# An antibody against a phage terminase subunit, one side chain at a time

An arginine sits in a loop near the N terminus of the target, with lysines scattered on either side of it. The protein is a putative P27 family phage terminase small subunit from Bacillales, and the binder was an antibody Fv modelled against this basic stretch and the neighbouring helices. Every structure and binding effect described here was computed, and none was measured.

Target sequence: MAHEYKPKNIRKKAAKDVFYTLANELEKVNKLNDKTYLIINNFALLEQIKLDLIDDIRARGVVELFKNGSQEMMRDNKSVDKVMNTIERQRRLLAELRLTPASEREIVGMVATVEESDEFEKY

Starting antibody: VH: QVQLVQSGAEVKKPGASVKVSCKGSGYTFTDYNIHWVRQAPGQRLEWIGEIDPLMRTTYYNQKFKGRVTLTVDISASTAYMELSSLRSEDTAVYYCARDSDTGSFNNGIGVWGQGTLVTVSS VL: DVVMTQSPLSLPVTPGEPASISCRSSQSVLLLGFYTLLNWYLQKPGQSPQLLIYGASNRFSGVPDRFSGSGSGTDFTLKISRVEAEDVGVYYCMQDRFIPDTFGQGTKVEIK

The two are predicted to dock like this:
């Protein structure tokens, strides 16, 4: 009986592409299961959120004009910090896939960088 | 208002094919999967399959694989189910339905079309 | 395929009285111990099915609070605290954890 491994709560094509790419690579090494499914779905959801945040940065810049009554000042666009946090969470999710036994070799080729760090769980 | 409106009833002979349409409105068509479910007279609901309209990924009940094809026309916001090599046992009401928007993994099928009766008689 | 078994299959009720419907799956429909992929539908006479409960216990939008769901793993219950005349129809449990998605036999609720 086949498990139903399809993207959940993901709407953007680029985010769905990431989901199916990771799922296909896991399937090739027989490591697509409930645990890895949750990881790749969360990764794809974060990709979708990241893309939305990047769109906001493109529209408003890394510094935004903030108005308080008649006063104006320049402030950091909060989406910049949120993108950085999202990237870090995605890195942690990929490291979780690397910690699964045989799938690490096949998944590593899908990311720009693989960190060999004991600090993954400290934070 | 989110709606799924299906094509009208069909009468077919054994061995023929049928293609049922399902037009979605009131939402972004490519955001949600479309399910197909049938109900023979006096019988339980039976899941046929589903399609992701954005990616065109399909999931089929193996009982129907080889006889059923799910497709979409995104520009028309319309999904199609084609069932070939019809038998009298395929006489049923065929529903299209859309995933709910619950924001969760456990969201169910929240929007249903009105159903299309397909009668297969020899 | 995951077999969904409902009990009872016929449930005559008096308006204002409670009703309870049981559903058992042949396998756990729990994803990673958190997400229960079990749903309840009502099909009123002559109508399409309508979602009542998703995730075993969550009422879908617009569903009255007299409907409640419970259970986990393989054993599930739908309760109607006080049956109304408009509640007549066939109730189905459904799992969407495994392909194919599968429905129970249905429980026909009718006024006696």

Residues are numbered sequentially along each chain, without an antibody numbering scheme. The trials form a ranked series of variants, each carrying one change and compared with the template, meaning the best design up to that point.

## Aromatic side chains across the interface

The first trial changed light-chain Phe98 to Tyr, and predicted affinity held steady. In CDR-L3, the phenylalanine had rested against target His3, whereas the tyrosine only grazed target Glu4. Adding a hydroxyl cost the histidine contact without an evident penalty, which suggests that this contact contributed little. The template kept Phe98.

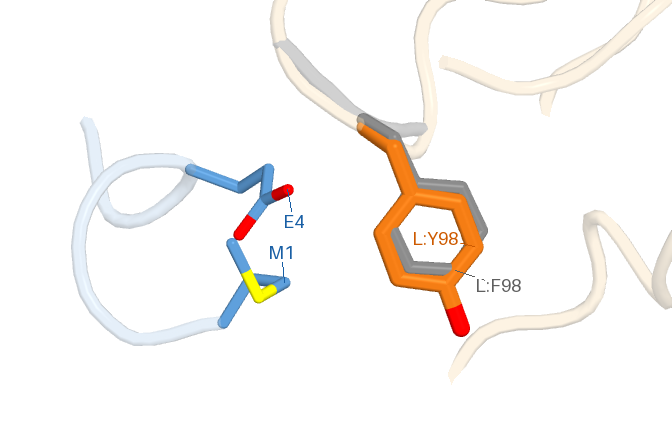
Light-chain Phe98 to Tyr near target Met1 and Glu4, with the old binder laid onto the new pose, the old side chain gray, the new one orange and target residues blue. Throughout, dashed lines are the polar contacts of just the one model drawn; the description keeps to bonds found in a majority of the models.

Given heavy-chain Phe105 to Met, the model expected diminished binding. This CDR-H3 ring had nestled among target Lys8, Tyr37, Leu38 and Asn41, bridging the loop and a helix. With methionine, the antibody could not be placed with confidence. Methionine is also hydrophobic, but it is slim and flexible, so the site may need the broad, rigid surface of a ring. Phe105 stayed.

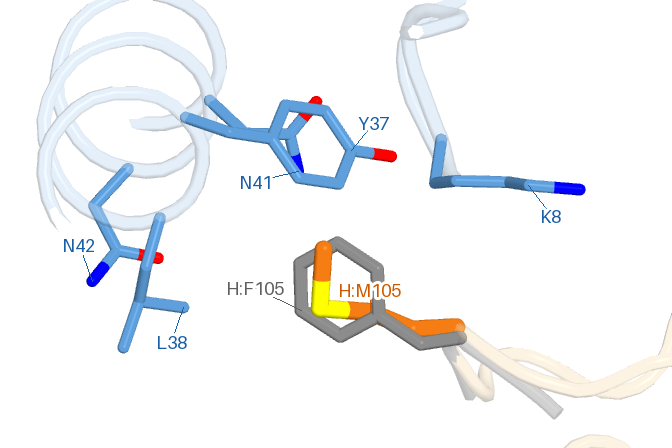
Heavy-chain Phe105 to Met, with target Lys8, Tyr37, Leu38, Asn41 and Asn42.

Per the model, heavy-chain Tyr32 to Ser probably did not alter affinity. The CDR-H1 tyrosine had lain against target Arg11, the loop arginine, and the much shorter serine found no lasting contact. Next door, heavy-chain Asp31 gained a salt bridge to the same arginine, perhaps making up for the missing ring. The change was not carried forward.

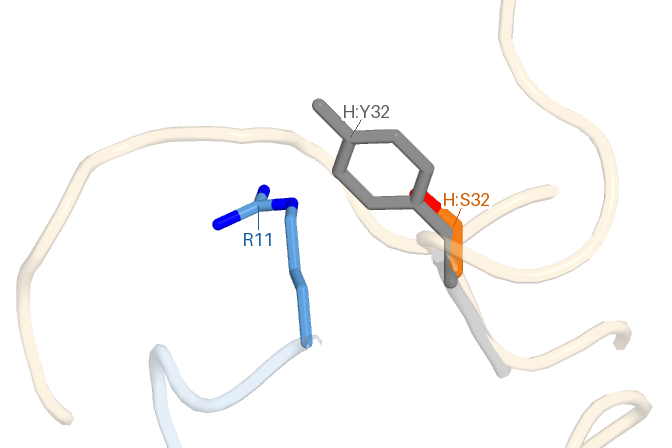
Heavy-chain Tyr32 to Ser beside target Arg11.

## Along the target's helices

With light-chain Leu32 to Asn, predicted binding came out stronger than for the template. The leucine, in CDR-L1, had touched target Asp34, Lys35 and Leu38, while asparagine touched only Leu38. Much of this patch is charged, so a polar amide may suit it better than a greasy side chain, even at the cost of some packing. Asn32 became part of the template.

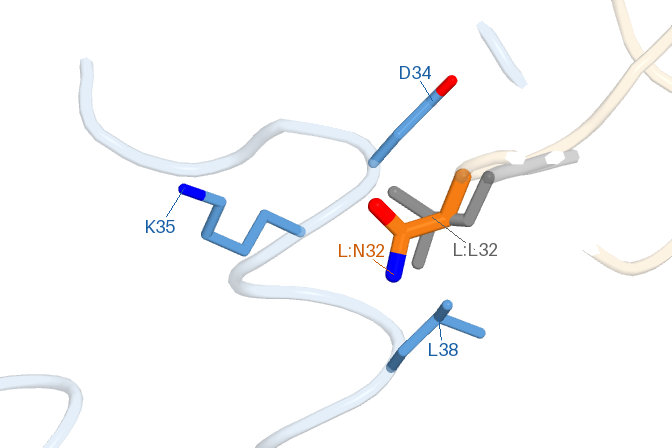
Light-chain Leu32 to Asn, with target Asp34, Lys35 and Leu38.

Computed binding after heavy-chain Thr57 to Val appeared unchanged. At this CDR-H2 position, both side chains leaned on target Tyr20. Valine has nearly the shape of threonine, with a methyl in place of the hydroxyl, so the contact seems to depend more on shape than on polarity. The template kept Thr57.

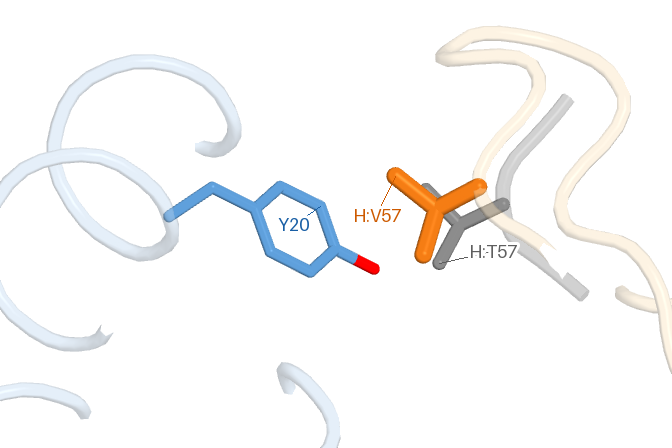
Heavy-chain Thr57 to Val beside target Tyr20.

Consider heavy-chain Leu54 to Tyr, which hurt predicted binding badly. The CDR-H2 leucine had fitted against target Lys13 and Lys16, and the tyrosine variant gave no reliable bound arrangement. Lysines carry their charge on long hydrocarbon stems that can make good partners for leucine. A larger, stiffer ring may simply have lacked room there. Leu54 was retained.

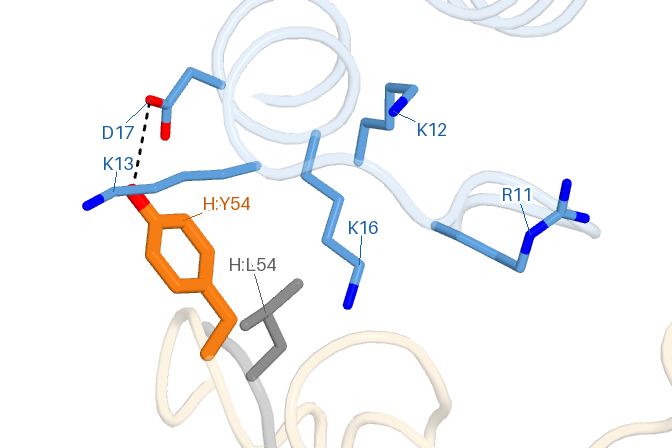
Heavy-chain Leu54 to Tyr, with target Arg11, Lys12, Lys13, Lys16 and Asp17.

## CDR-H3 and the target loop

Under heavy-chain Ser104 to Arg, modelled affinity stayed level. In the current template the serine only brushed target Asn9. Arginine made a backbone hydrogen bond with that residue, but neighbouring heavy-chain Phe105 lost its contact with target Asn41. The gain and the loss may have cancelled, and the template was left alone.

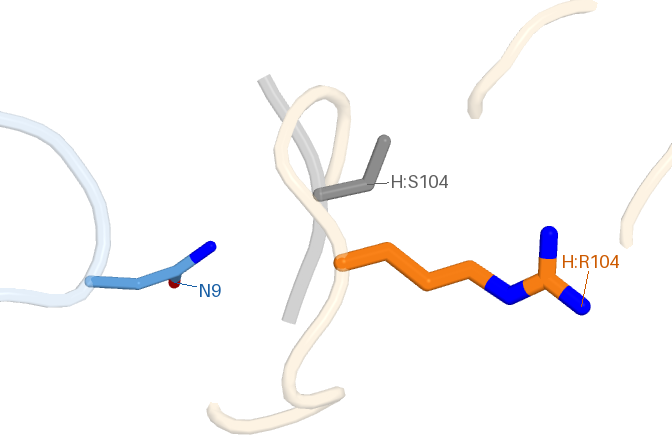
Heavy-chain Ser104 to Arg beside target Asn9.

Given heavy-chain Ser104 to Thr, the model expected improved binding. Threonine also replaced the glancing contact with a backbone hydrogen bond to target Asn9. Elsewhere, heavy-chain Asn107 gained a hydrogen bond to target Lys6, and light-chain Asn32 settled against target Asp34.

Since arginine had made the Asn9 bond without benefit, that bond alone is an unlikely explanation. Threonine branches close to the backbone and may have steadied the loop in a shape that suited the wider interface. Thr104 joined the template.

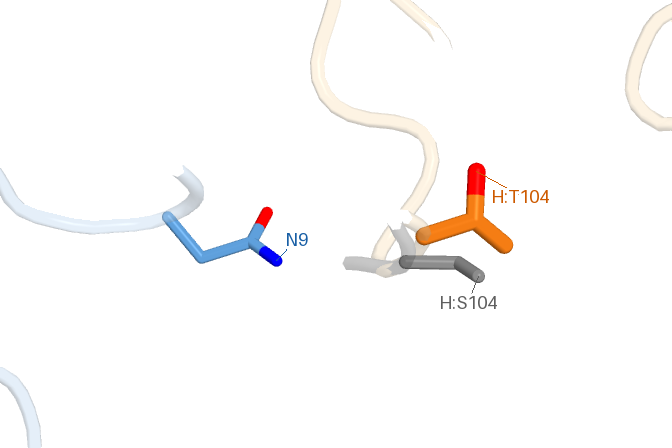
Heavy-chain Ser104 to Thr beside target Asn9.

## The light-chain loops

Per the model, light-chain Phe34 to Glu probably boosted affinity. The CDR-L1 phenylalanine had made no consistent target contact, and glutamate only skimmed target Leu38. Light-chain Asn32 gained a backbone hydrogen bond to target Asp34, while backbone bonds from heavy-chain Thr104 to target Asn9 and from light-chain Ile99 to target Ala2 disappeared.

These contacts do not clearly explain the gain, although an acid might suit a site so rich in lysine better than an idle ring. Glu34 was carried forward alongside the earlier Asn32 and Thr104.

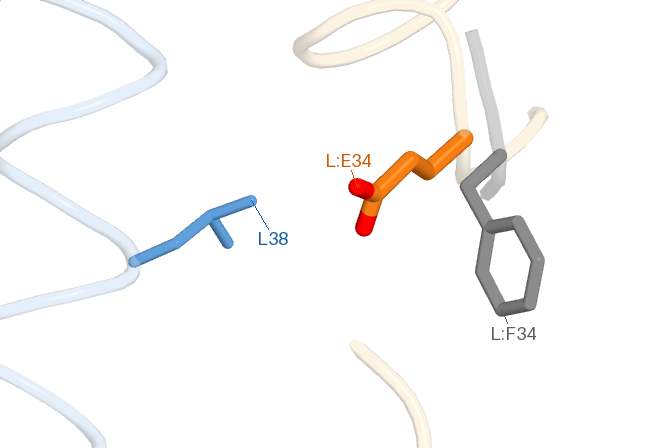
Light-chain Phe34 to Glu near target Leu38.

With light-chain Asp101 to Glu, predicted binding came out about equal to the template's. The CDR-L3 aspartate had no stable target partner in this template. The longer glutamate reached target Glu4, bringing negative charges together, and light-chain Ile99 recovered its backbone bond to target Ala2. Repulsion may have offset the added contact, and the aspartate stayed.

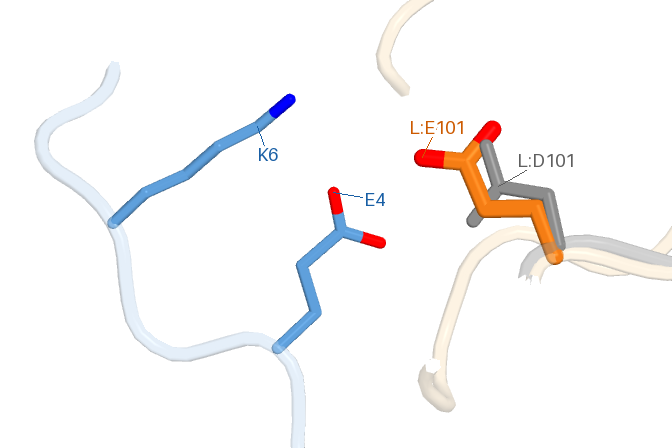
Light-chain Asp101 to Glu, with target Glu4 and Lys6.

After light-chain Ile99 to Met, computed binding looked much the same. Both CDR-L3 side chains lay against target Glu4. Heavy-chain Thr104 regained its backbone bond to target Asn9 and light-chain Leu31 reached target Leu38, with no clear net benefit. The position seemed to accept either a branched or an unbranched hydrophobic residue, and Ile99 remained.

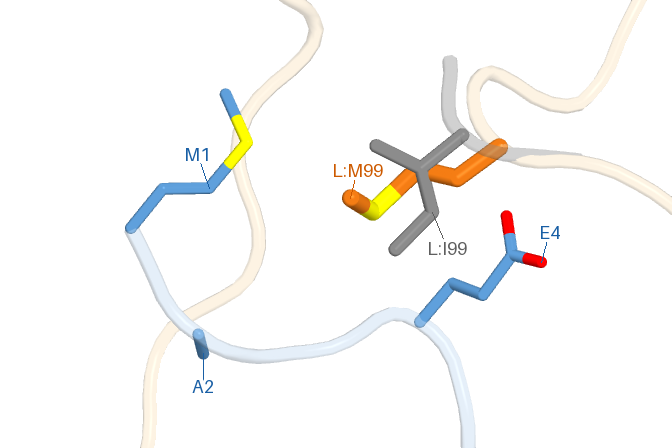
Light-chain Ile99 to Met, with target Met1, Ala2 and Glu4.

## Around target Arg11 and Asp34

Now take heavy-chain Tyr32 to Leu, which made no real difference to predicted binding. Like serine before it, leucine gave up the contact with target Arg11. Backbone hydrogen bonds appeared from heavy-chain Gly103 to target Asn9 and from light-chain Ile99 to target Ala2, and light-chain Gln27 met target Met1. The ring again looked dispensable, but the template kept it.

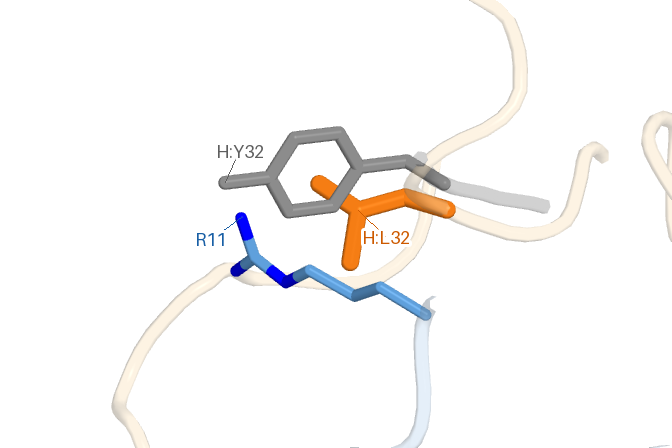
Heavy-chain Tyr32 to Leu beside target Arg11.

Under light-chain Leu31 to Phe, predicted affinity fell sharply. The CDR-L1 leucine had sat against target Asp34 and Tyr37. Phenylalanine kept those partners and added target Tyr5 and Leu38, while heavy-chain Asn107 lost its hydrogen bond to target Lys8. Touching more of the target need not mean fitting better, and the ring may have crowded a patch that CDR-H3 also used. Leu31 stayed.

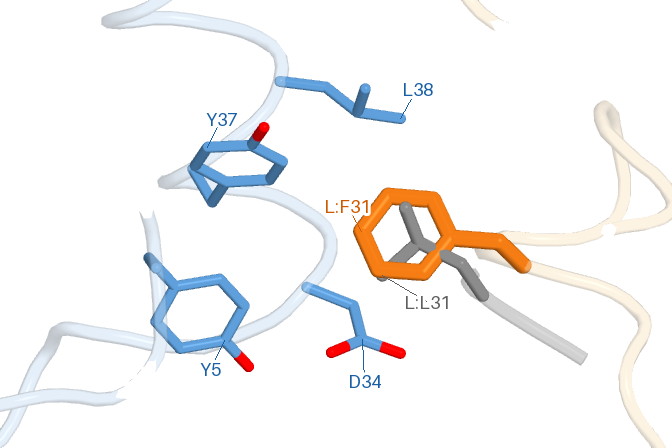
Light-chain Leu31 to Phe, with target Tyr5, Asp34, Tyr37 and Leu38.

Given light-chain Arg97 to Lys, the model expected unaltered binding. The CDR-L3 arginine had touched target His3 and formed a salt bridge with target Asp34. Lysine preserved the bridge, lost the histidine contact and made a main-chain hydrogen bond with target Glu4. Backbone bonds also appeared from heavy-chain Asn106 to target Lys8 and from light-chain Ile99 to target Ala2. Either positive side chain apparently served, and Arg97 was retained.

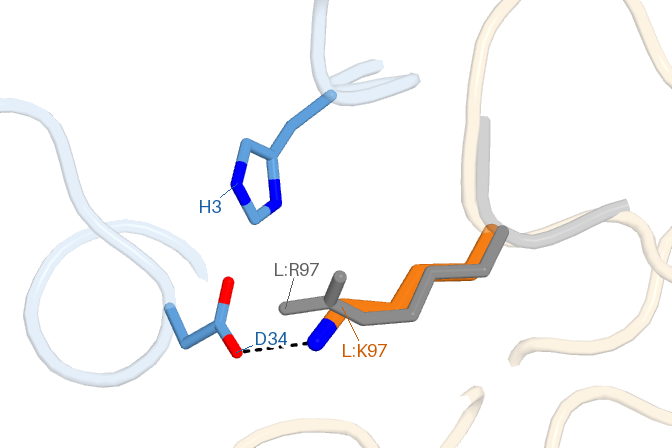
Light-chain Arg97 to Lys, with target His3 and Asp34.

## The target's basic stretch, Arg11 to Lys16

Per the model, heavy-chain Leu54 to Glu probably lowered affinity. Where leucine had spanned target Lys13 and Lys16, glutamate touched only Lys13 and formed no salt bridge, though heavy-chain Thr104 regained its backbone bond to target Asn9. An acid beside lysines sounds attractive, but this result and the tyrosine trial together suggest a preference for a nonpolar side chain of moderate size. The template kept Leu54.

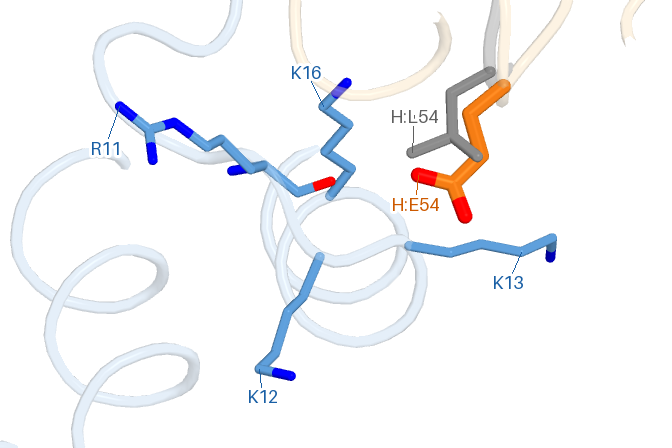
Heavy-chain Leu54 to Glu, with target Arg11, Lys12, Lys13 and Lys16.

With heavy-chain Asp52 to Asn, predicted binding came out far weaker than for the template. The CDR-H2 aspartate had formed a salt bridge with target Lys16. The variant adopted a different pose, in which asparagine lay against target Asp81 and hydrogen bonded to both it and target Asn85. Because asparagine keeps roughly the same shape without the charge, the bridge probably helped anchor the original pose. Asp52 stayed.

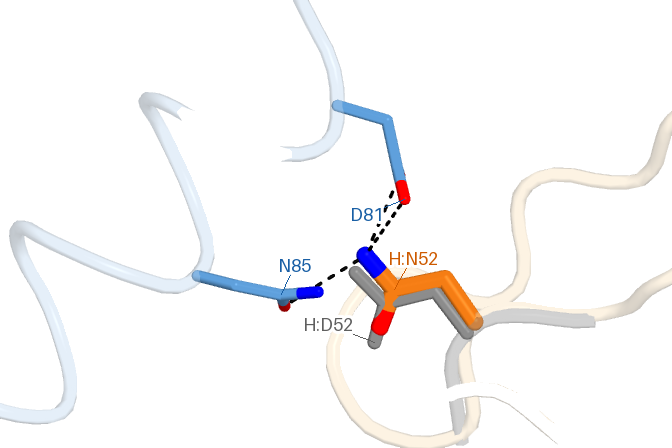
Heavy-chain Asp52 to Asn, with target Asp81 and Asn85 and the old binder laid onto the new pose.

Computed binding after heavy-chain Tyr32 to Phe seemed unchanged. Without the hydroxyl, the ring went from resting on target Arg11 to only just reaching it. Serine, leucine and phenylalanine had now all performed about as well as tyrosine, suggesting that little depended on this side chain. The change was not adopted.

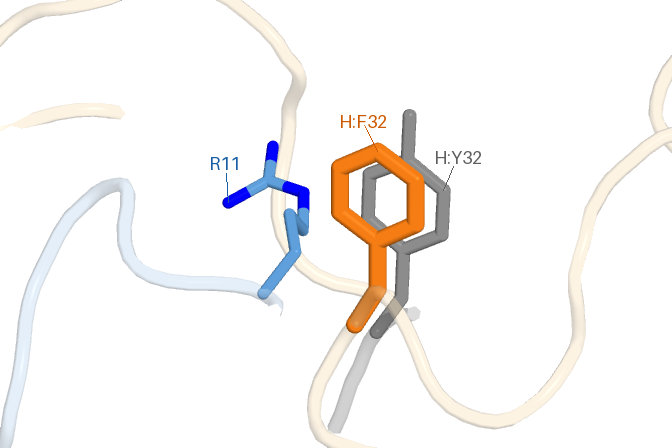
Heavy-chain Tyr32 to Phe beside target Arg11.

## The whole interface

The best design of the series combined light-chain Leu32 to Asn, heavy-chain Ser104 to Thr and light-chain Phe34 to Glu. It ranked far above the starting antibody in predicted binding, and its interface was modelled with moderate confidence.

Final antibody: VH: QVQLVQSGAEVKKPGASVKVSCKGSGYTFTDYNIHWVRQAPGQRLEWIGEIDPLMRTTYYNQKFKGRVTLTVDISASTAYMELSSLRSEDTAVYYCARDSDTGTFNNGIGVWGQGTLVTVSS VL: DVVMTQSPLSLPVTPGEPASISCRSSQSVLLNGEYTLLNWYLQKPGQSPQLLIYGASNRFSGVPDRFSGSGSGTDFTLKISRVEAEDVGVYYCMQDRFIPDTFGQGTKVEIK

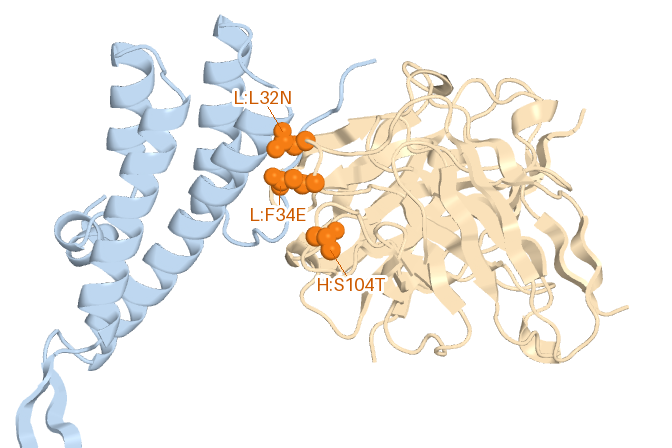
The final complex, with the target pale blue, the binder pale orange and side chains that differ from the start as orange spheres.

The predictions favor a binder that pairs a well-placed charge with closely fitted hydrophobic side chains. On the heavy chain, that means an acid at position 52 facing target Lys16, leucine at 54 against target Lys13 and Lys16, and an aromatic ring at 105 among target Lys8, Tyr37, Leu38 and Asn41. On the light chain, it means leucine at 31 beside target Asp34 and Tyr37. Salt bridges from heavy-chain Glu50 to target Lys6 and heavy-chain Asp101 to target Arg11 were also present, but no trial tested them.

Around this core, the predictions favor polar asparagine at light-chain 32, glutamate at light-chain 34 and threonine at heavy-chain 104. Either arginine or lysine at light-chain 97 can pair with target Asp34. Heavy-chain 32 and 57 and light-chain 98, 99 and 101 tolerated the replacements tried.

The changes to avoid, by the same predictions, are neutralizing heavy-chain Asp52, trading the heavy-chain Phe105 ring for a flexible chain, putting an acid at heavy-chain 54, and enlarging either heavy-chain Leu54 or light-chain Leu31 into an aromatic ring.